# Reading a nanobody interface with a LysM domain-containing protein

The target is a LysM domain-containing protein from Acidihalobacter, and the sequence here may be just one domain of it. The site is mostly loops, with smaller contributions from helix and strand, and the binder is a nanobody (VHH).

Target sequence: MLAALKRALPSTYTVVKGNTLWAISGKKKIYGNPYEWPLIYKANASKIHSPDLIFPGQIFTINRSMTRIQIDAAIYHAKHRGAWTLTQPTGSDLKYLHESASQFMQGK

Starting nanobody: QVQLQESGGGLVQPGGSLRLSCAASGFTLGDSYMSWVRQAPGEGREWVSVINSKSGSAYYVDSVKGRFTIARDNVKNTLYLLMDSLKSDDTAVYYCAKIEPKGRGNADFYWGQGTQVTVSS

In silico complex, binder last:
């Protein structure tokens, strides 16, 4: 029997000193792509006031059930979000959070 | 050196009120980004409130909006969390934090030792 024993990728991540959503998303065991950080933001929107500000000791859910359009929406948002605001989400952050991936990507 | 000392926690009945204090030294509190963060047993840390030192604007997690108020006293160099209409879900250790932004979403954090708030029927 050859069981494809894939190592379980973590379903959570505990924030440590010096972390950013960008860097967490870039970790191989997370997504391996820093541009996918909005997937973490959206999955944890109730715990994250601003994607520019996360706190050591927070525990984030890592979504592993994304569709292609959801991944595309995250990457689009990451590339077009603009300047860091630190303590307040941008208007595009709120649009990204509140629209479906299909709505968000319409006309893009 | 940056030091933060929380106080004012305690046991309170549901519907009650508390005022938490965070005495700061080694920096000017009113020029800093400051936050209250809480941690319930078995849970990760949850931000509660943040104040933008430059604008004075305050922000709150949805679960405490309308019930909690962050405030500061520049003369005493002290941050406050005024908590009203307390619920059992508010039971946690409350930490005061100074946030030192480093750009690109990165920040250093300076923490106090925390003060326990227990809301029990």
């Amino acid at each position: 029997m050859l069981a494809a024993l894939k190592r379980a990728l973590p379903s959570t991540y505990t924030v440590v000193k010096g972390n950013t959503l960008w860097a967490i998303s870039g970790k191989k065991k997370i997504y391996g792509n820093p541009y996918e950080w909005p997937l973490i933001y959206k999955a944890n929107a109730s715990k994250i006031h601003s994607p520019d500000l996360i706190f050591p000791g927070q525990i984030f859910t890592i979504n592993r059930s994304m569709t292609r359009i959801q991944i595309d929406a995250a990457i689009y948002h990451a590339k077009h979000r603009g300047a860091w605001t630190l303590t307040q989400p941008t208007g595009s952050d709120l649009k990204y959070l509140h629209e479906s991936a299909s709505q968000f990507m319409q006309g893009k | 050196q940056v030091q933060l000392q929380e106080s004012g926690g305690g046991l309170v009945q549901p519907g009650g009120s508390l005022r938490l204090s965070c005495a700061a030294s080694g920096f000017t509190l009113g020029d800093s980004y400051m936050s209250w963060v809480r941690q319930a047993p078995g849970e990760g840390r949850e931000w509660v409130s943040v104040i933008n030192s430059k604008s004075g604007s305050a922000y709150y997690v949805d679960s405490v909006k309308g019930r909690f108020t962050i405030a500061r006293d520049n003369v005493k160099n002290t941050l406050y969390l005024l908590m009203d209409s307390l619920k059992s879900d508010d039971t946690a250790v409350y930490y005061c934090a100074k946030i030192e932004p480093k750009g690109r979403g990165n920040a250093d954090f300076y923490w106090g030792q925390g003060t326990q708030v227990t809301v029990s029927s």

All structures and binding effects here are computed rather than measured, so they may be mistaken. Numbering runs sequentially along each chain, not by an antibody scheme. Each round mutates the baseline, meaning the best design so far, and is judged against it.

## Round 1: p.Phe109Leu

Binder Phe109, in CDR3, rests against target Leu53, Phe55 and Pro56. With p.Phe109Leu, the binder's predicted hold on the target loosens. The variant cannot be placed reliably, so its contacts are unknown, but leucine may be too small to cover this hydrophobic patch.

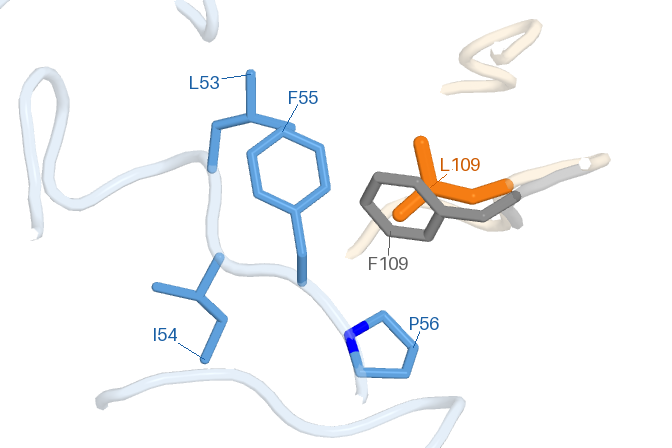
Binder p.Phe109Leu with target Leu53, Ile54, Phe55 and Pro56, showing the old side chain in gray, the new in orange and target residues in blue. Only one of the repeated predictions is pictured each time, with dashes for its possible hydrogen bonds; only those that persist from model to model count as bonds in the text.

## Round 2: p.Ile99Thr

Binder Ile99, also in CDR3, contacts target Leu53 and Phe55. The p.Ile99Thr variant's computed affinity is lower than the baseline's. No dependable binding geometry emerges, though a smaller, more polar side chain plausibly suits these greasy neighbours less well.

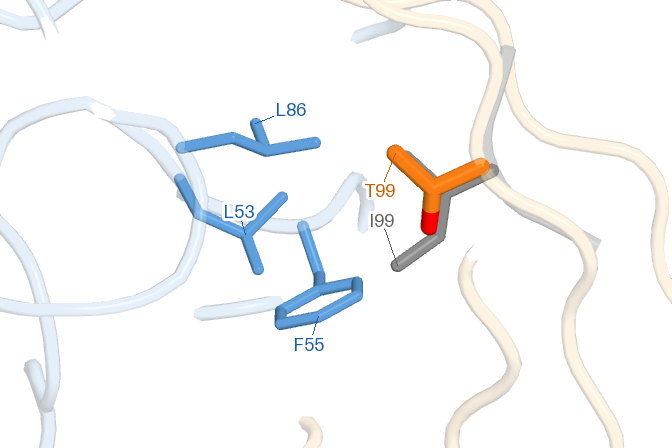
Binder p.Ile99Thr with target Leu53, Phe55 and Leu86.

## Round 3: p.Tyr59Phe

In the binder's CDR2, Tyr59 lies against target His49 and Gln88 and hydrogen bonds to the latter. Predicted affinity increases following p.Tyr59Phe, and this variant becomes the baseline. Phenylalanine keeps both neighbours without the hydrogen bond, which suggests that the ring matters more than the hydroxyl. The contacts alone don't explain the gain.

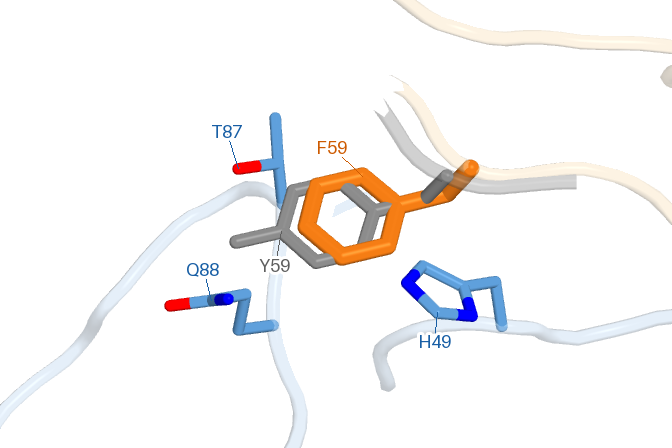
Binder p.Tyr59Phe with target His49, Thr87 and Gln88.

## Round 4: p.Ser35Thr

Binder Ser35, in CDR1, sits against target Phe55. With p.Ser35Thr, the modelled hold loosens. Threonine still meets Phe55, but binder Ile99 no longer does, and binder Trp47 loses a hydrogen bond to the backbone of target Lys47. The added methyl group probably crowds a snug spot and shifts the surrounding interface.

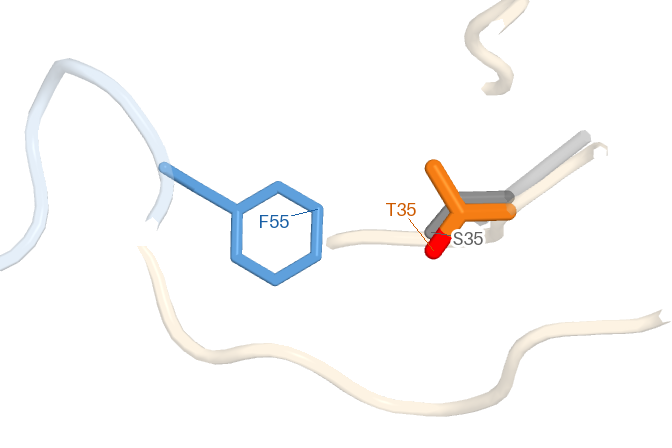
Binder p.Ser35Thr with target Phe55.

## Round 5: p.Val50Ile

Binder Val50, in CDR2, only grazes target Leu53, Phe55 and Thr87. The p.Val50Ile variant's predicted affinity is higher than the baseline's, so the mutation is carried forward. Isoleucine makes firm contact with Phe55. Its extra carbon likely fills spare room while preserving valine's branched, hydrophobic character.

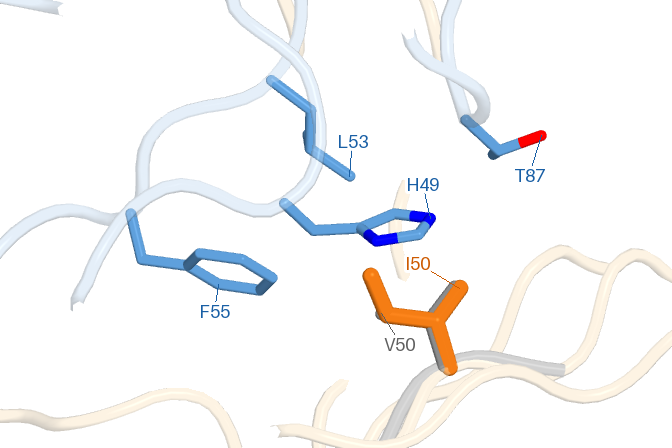
Binder p.Val50Ile with target His49, Leu53, Phe55 and Thr87.

## Round 6: p.Arg104Lys

Arg104, in the binder's CDR3, brushes target Thr20 and Trp84. Computed affinity is about maintained following p.Arg104Lys, and the baseline keeps arginine. Lysine makes only glancing contact with target Thr20, Trp22 and Trp84, consistent with swapping one flexible positive side chain for another at the rim.

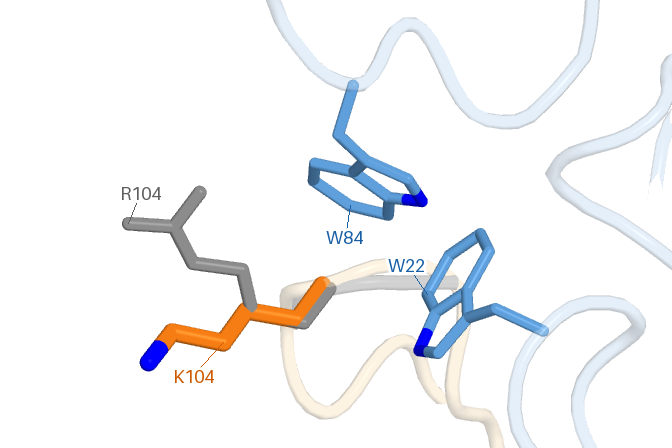
Binder p.Arg104Lys with target Trp22 and Trp84.

## Round 7: p.Gly105His

Binder Gly105, in CDR3, makes marginal contact with target Asn19, Thr20, Asp52 and Trp84. With p.Gly105His, the predicted hold loosens. Histidine settles against Thr20 and Trp84 and hydrogen bonds to Asp52, so the contacts don't account for the loss. One possibility is that the loop needs a backbone shape that glycine adopts more easily.

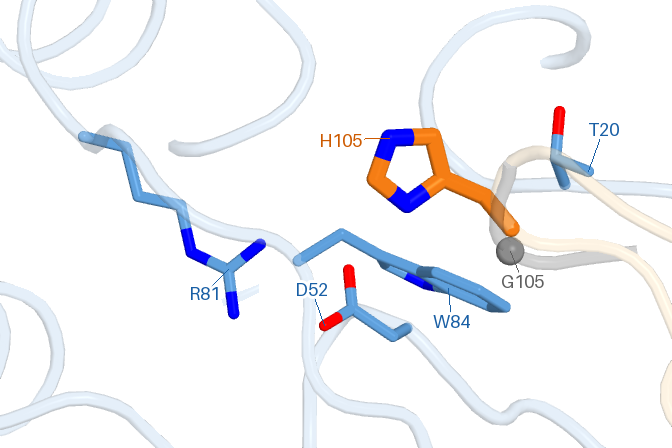
Binder p.Gly105His with target Thr20, Asp52, Arg81 and Trp84.

## Round 8: p.Tyr33Asp

Tyr33, in the binder's CDR1, leans on target Leu86 and Thr87. The p.Tyr33Asp variant's modelled affinity is higher, and the mutation joins the baseline.

Aspartate retains only Thr87. Meanwhile, target Phe55 changes partners, gaining binder framework residue Trp111 and losing binder Ile50 and Ile99. Removing the bulky ring may let the nanobody seat differently, although the effects of size and charge can't be separated here.

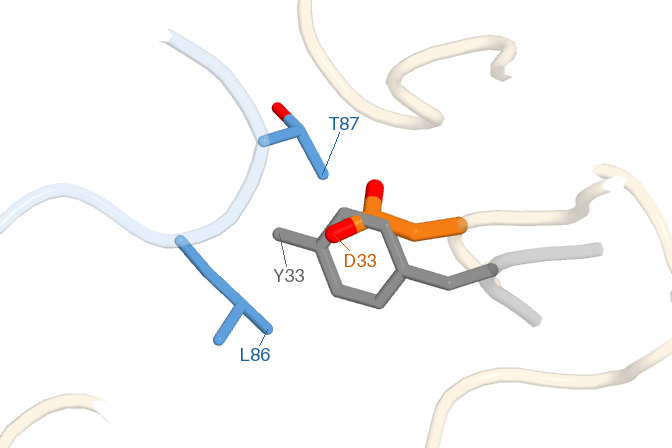
Binder p.Tyr33Asp with target Leu86 and Thr87.

## Round 9: p.Arg104Lys

In the updated baseline, binder Arg104 skims target Trp22 and Trp84. Predicted affinity is essentially maintained following p.Arg104Lys, and arginine stays. Lysine skims the same tryptophans, so the position appears to remain peripheral in this background.

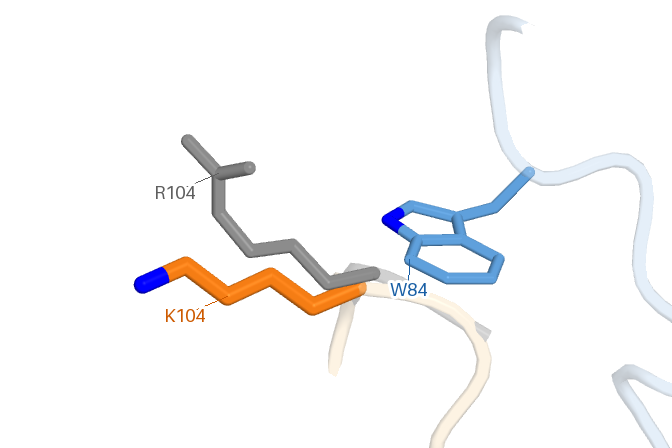
Binder p.Arg104Lys with target Trp84.

## Round 10: p.Phe59Tyr

Binder Phe59 contacts target His49 and Gln88, and p.Phe59Tyr restores the starting residue. With this mutation, the computed hold is about unchanged, and the baseline keeps phenylalanine. Tyrosine preserves the packing and regains the hydrogen bond to Gln88. That bond may only repay the cost of taking the hydroxyl out of water, and phenylalanine's advantage in round 3 seems to depend on the surrounding sequence.

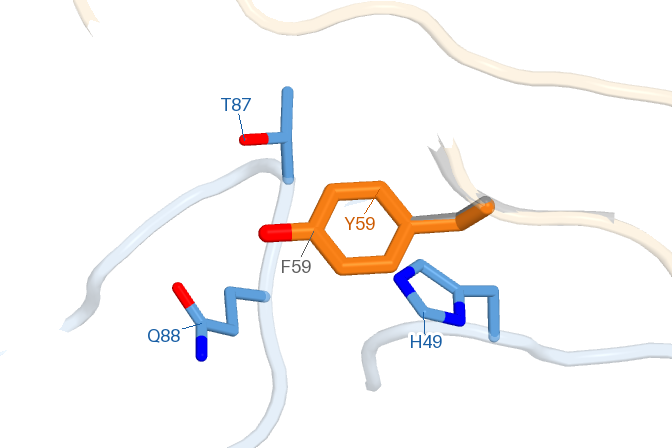
Binder p.Phe59Tyr with target His49, Thr87 and Gln88.

## Round 11: p.Ile50Asn

Binder Ile50 now nestles against target His49 and Thr87. The p.Ile50Asn variant's predicted affinity is far lower than the baseline's. Asparagine scarcely reaches target His49, Leu53 and Thr87. Hydrogen bonds also disappear between binder Trp47 and the target Lys47 backbone, and between binder Asn52 and target Thr87. Hydrophobic bulk here probably supports the neighbouring polar contacts.

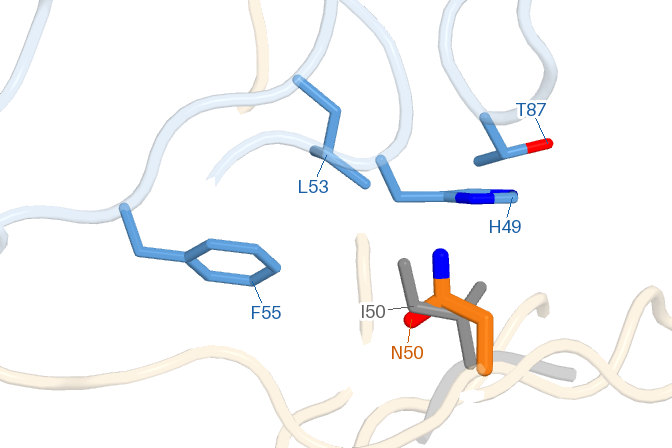
Binder p.Ile50Asn with target His49, Leu53, Phe55 and Thr87.

## Round 12: p.Ser35Arg

Binder Ser35 still sits against target Phe55. Following p.Ser35Arg, modelled affinity decreases sharply. There is no trustworthy placement from which to read new contacts. Since even threonine is unfavorable, a long, charged side chain likely has no room beside that ring.

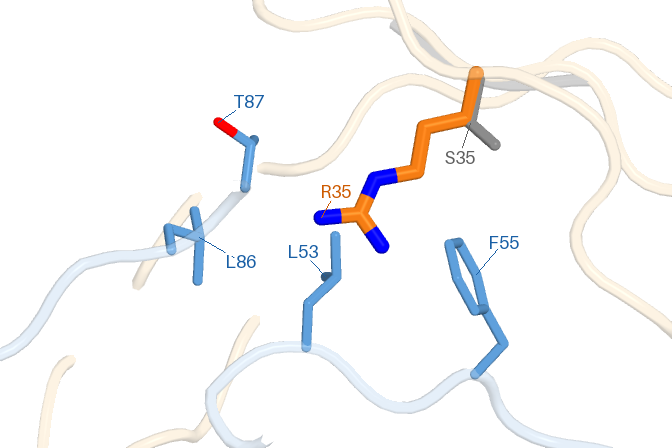
Binder p.Ser35Arg, laid onto the baseline's pose, with target Leu53, Phe55, Leu86 and Thr87.

## Round 13: p.Pro101Tyr

Pro101, in the binder's CDR3, contacts target Leu86. With p.Pro101Tyr, the predicted hold loosens greatly. Tyrosine still meets Leu86, while binder Ile50 loses its packing against target Thr87. That modest change hardly explains so large a drop; proline's rigid backbone may help set the shape of CDR3.

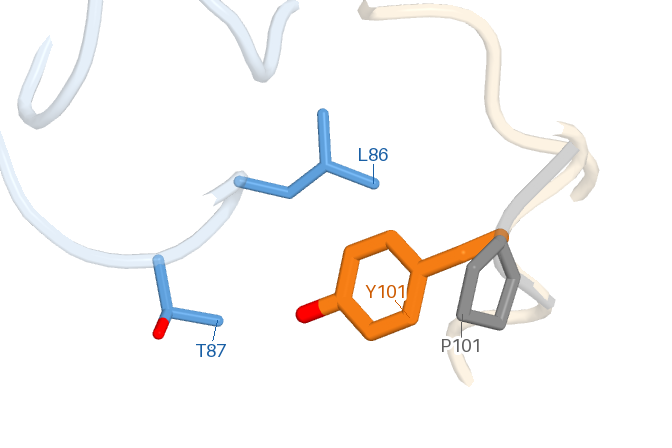
Binder p.Pro101Tyr with target Leu86 and Thr87.

## Round 14: p.Arg104Trp

Binder Arg104 lies just within reach of target Trp22 and Trp84. The p.Arg104Trp variant's computed affinity is about the same as the baseline's, and it is not adopted. Tryptophan only brushes target Thr20 and Trp84. Apparently neither a positive charge nor a large ring contributes much here.

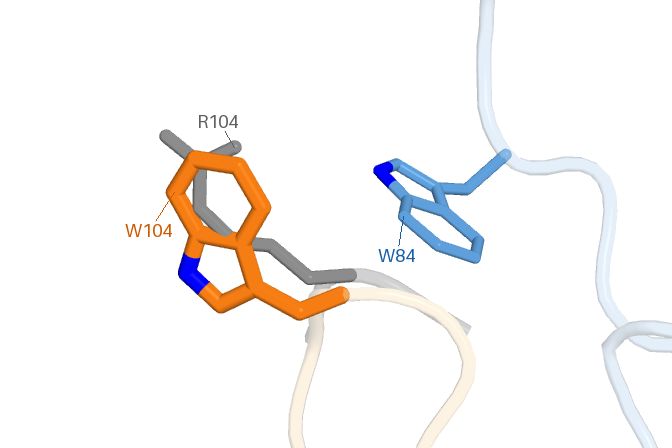
Binder p.Arg104Trp with target Trp84.

## Round 15: p.Asp108Leu

Binder Asp108, in CDR3, lightly touches target Lys17. Predicted affinity decreases steeply following p.Asp108Leu. Leucine touches Lys17 just as lightly, so packing offers no explanation. Aspartate may attract the lysine at a distance or stabilize the binder's own loop, and leucine could lose either benefit.

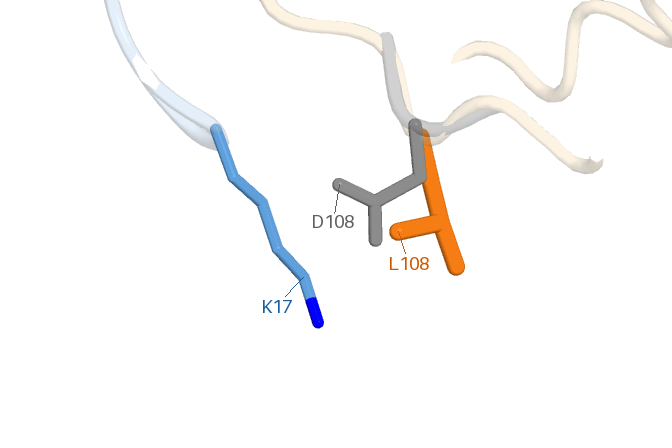
Binder p.Asp108Leu with target Lys17.

## Round 16: p.Asn106Leu

Asn106, in the binder's CDR3, rests on target Thr20. With p.Asn106Leu, the modelled hold is roughly unchanged, so asparagine remains. Leucine contacts target Gly18 as well as Thr20. This edge of the site seems to accept polar and nonpolar side chains of similar size.

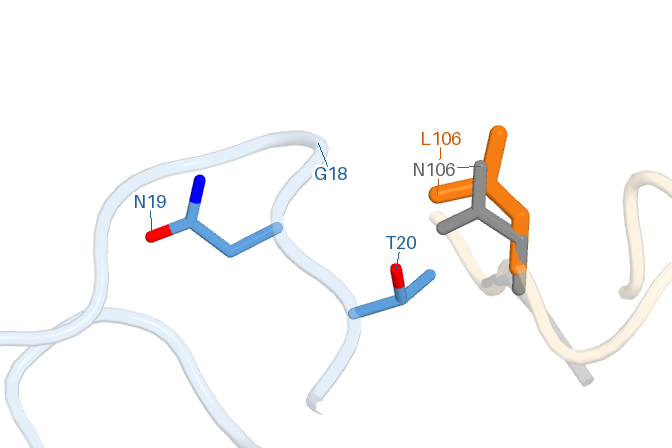
Binder p.Asn106Leu with target Gly18, Asn19 and Thr20.

## Round 17: p.Phe109Met

Binder Phe109 continues to cover target Leu53, Phe55 and Pro56. The p.Phe109Met variant's predicted affinity is much lower than the baseline's. Methionine reaches Leu53 and Phe55 but gives up Pro56. Together with the leucine result, this suggests that hydrophobicity alone cannot replace a flat, rigid ring.

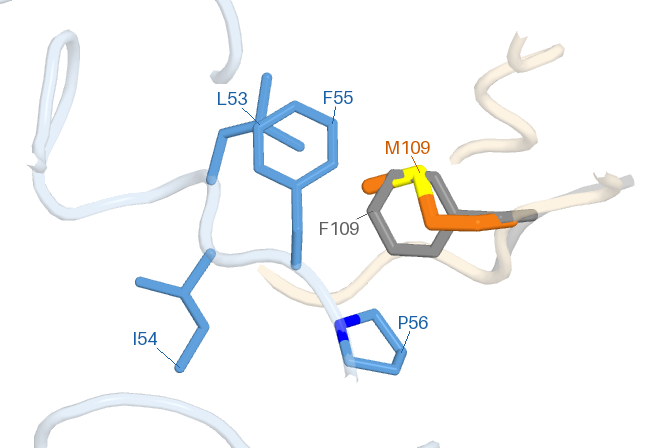
Binder p.Phe109Met with target Leu53, Ile54, Phe55 and Pro56.

## Round 18: p.Phe109Trp

The same binder phenylalanine, against target Leu53, Phe55 and Pro56, now becomes tryptophan. Computed affinity decreases greatly following p.Phe109Trp.

Tryptophan keeps Leu53 and Phe55 and hydrogen bonds to the target Ile54 backbone, but loses Pro56. Target Phe55 gains binder Arg45 and loses binder Ser35, and the bond from binder Trp47 to the target Lys47 backbone breaks. The larger ring probably pushes the interface out of register.

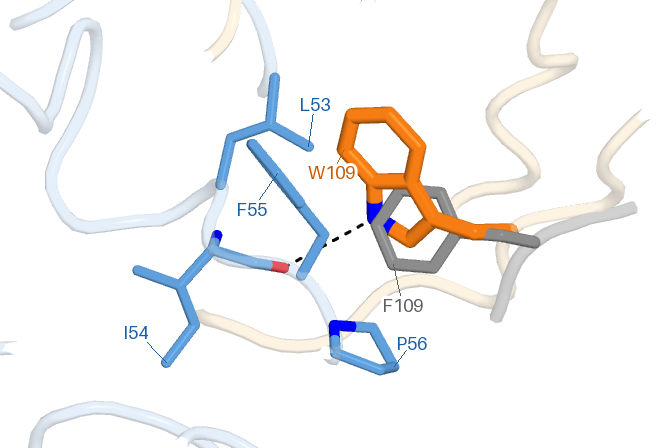
Binder p.Phe109Trp with target Leu53, Ile54, Phe55 and Pro56.

## Round 19: p.Phe59Leu

Binder Phe59 lies against target His49 and Gln88. With p.Phe59Leu, the predicted hold loosens severely. The complex is too uncertain to assign contacts. Given that phenylalanine and tyrosine both serve here, leucine likely lacks the reach and flat face that these neighbours favor.

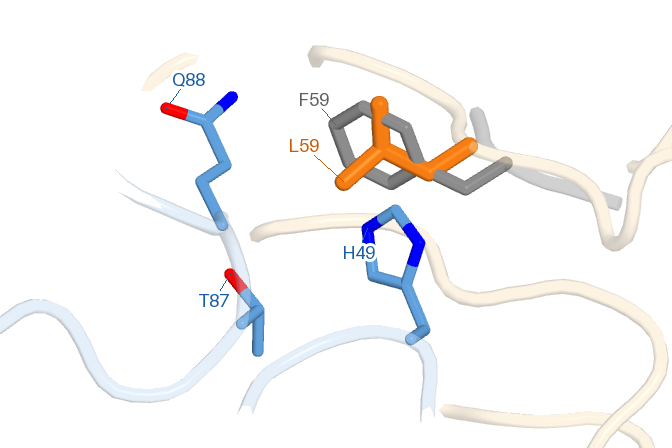
Binder p.Phe59Leu with target His49, Thr87 and Gln88.

## The resulting design

The best design overall is p.Tyr33Asp+p.Val50Ile+p.Tyr59Phe. It is predicted to bind far better than the starting nanobody, with moderate confidence in the modelled interface.

Final sequence: QVQLQESGGGLVQPGGSLRLSCAASGFTLGDSDMSWVRQAPGEGREWVSIINSKSGSAFYVDSVKGRFTIARDNVKNTLYLLMDSLKSDDTAVYYCAKIEPKGRGNADFYWGQGTQVTVSS

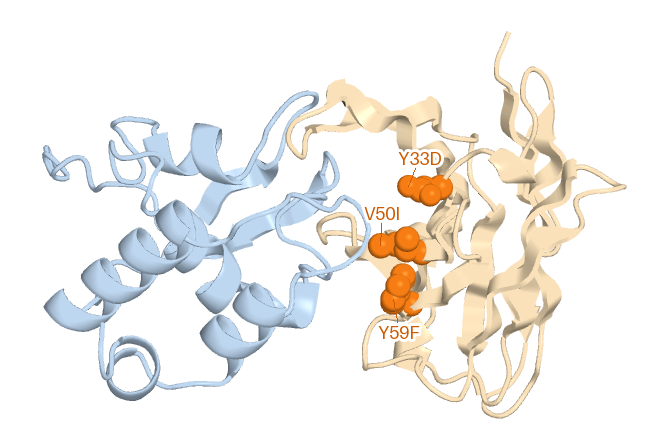
The whole final complex, with the target in pale blue, the binder in pale orange and the side chains that differ from the start as orange spheres.

## What this target wants from a binder

The predictions favor a close fit around target Leu53, Phe55 and Pro56. On the binder, that means phenylalanine at 109, hydrophobic isoleucine at 99 and a small serine at 35. The framework also takes part, though it goes untested: binder Val37, Trp47 and Trp111 contact target Phe55, while binder Arg45 pairs its backbone with target Gly57.

Beside that patch, target His49, Thr87 and Gln88 favor isoleucine at binder position 50 and an aromatic ring at 59, with the hydroxyl optional. Aspartate is preferred to tyrosine at binder position 33. In CDR3, the models favor keeping Pro101, Gly105 and Asp108, perhaps for loop shape or charge, whereas 104 and 106 tolerate the replacements tried without benefit.

The changes predicted to cost affinity, and so worth avoiding, include extra bulk at 35, polar replacements at 50 or 99, loss of the ring at 59, and either a nonaromatic or a larger side chain at 109. A new hydrogen bond is not enough reason to keep a mutation, since those made by His105 and Trp109 both come with weaker predicted binding.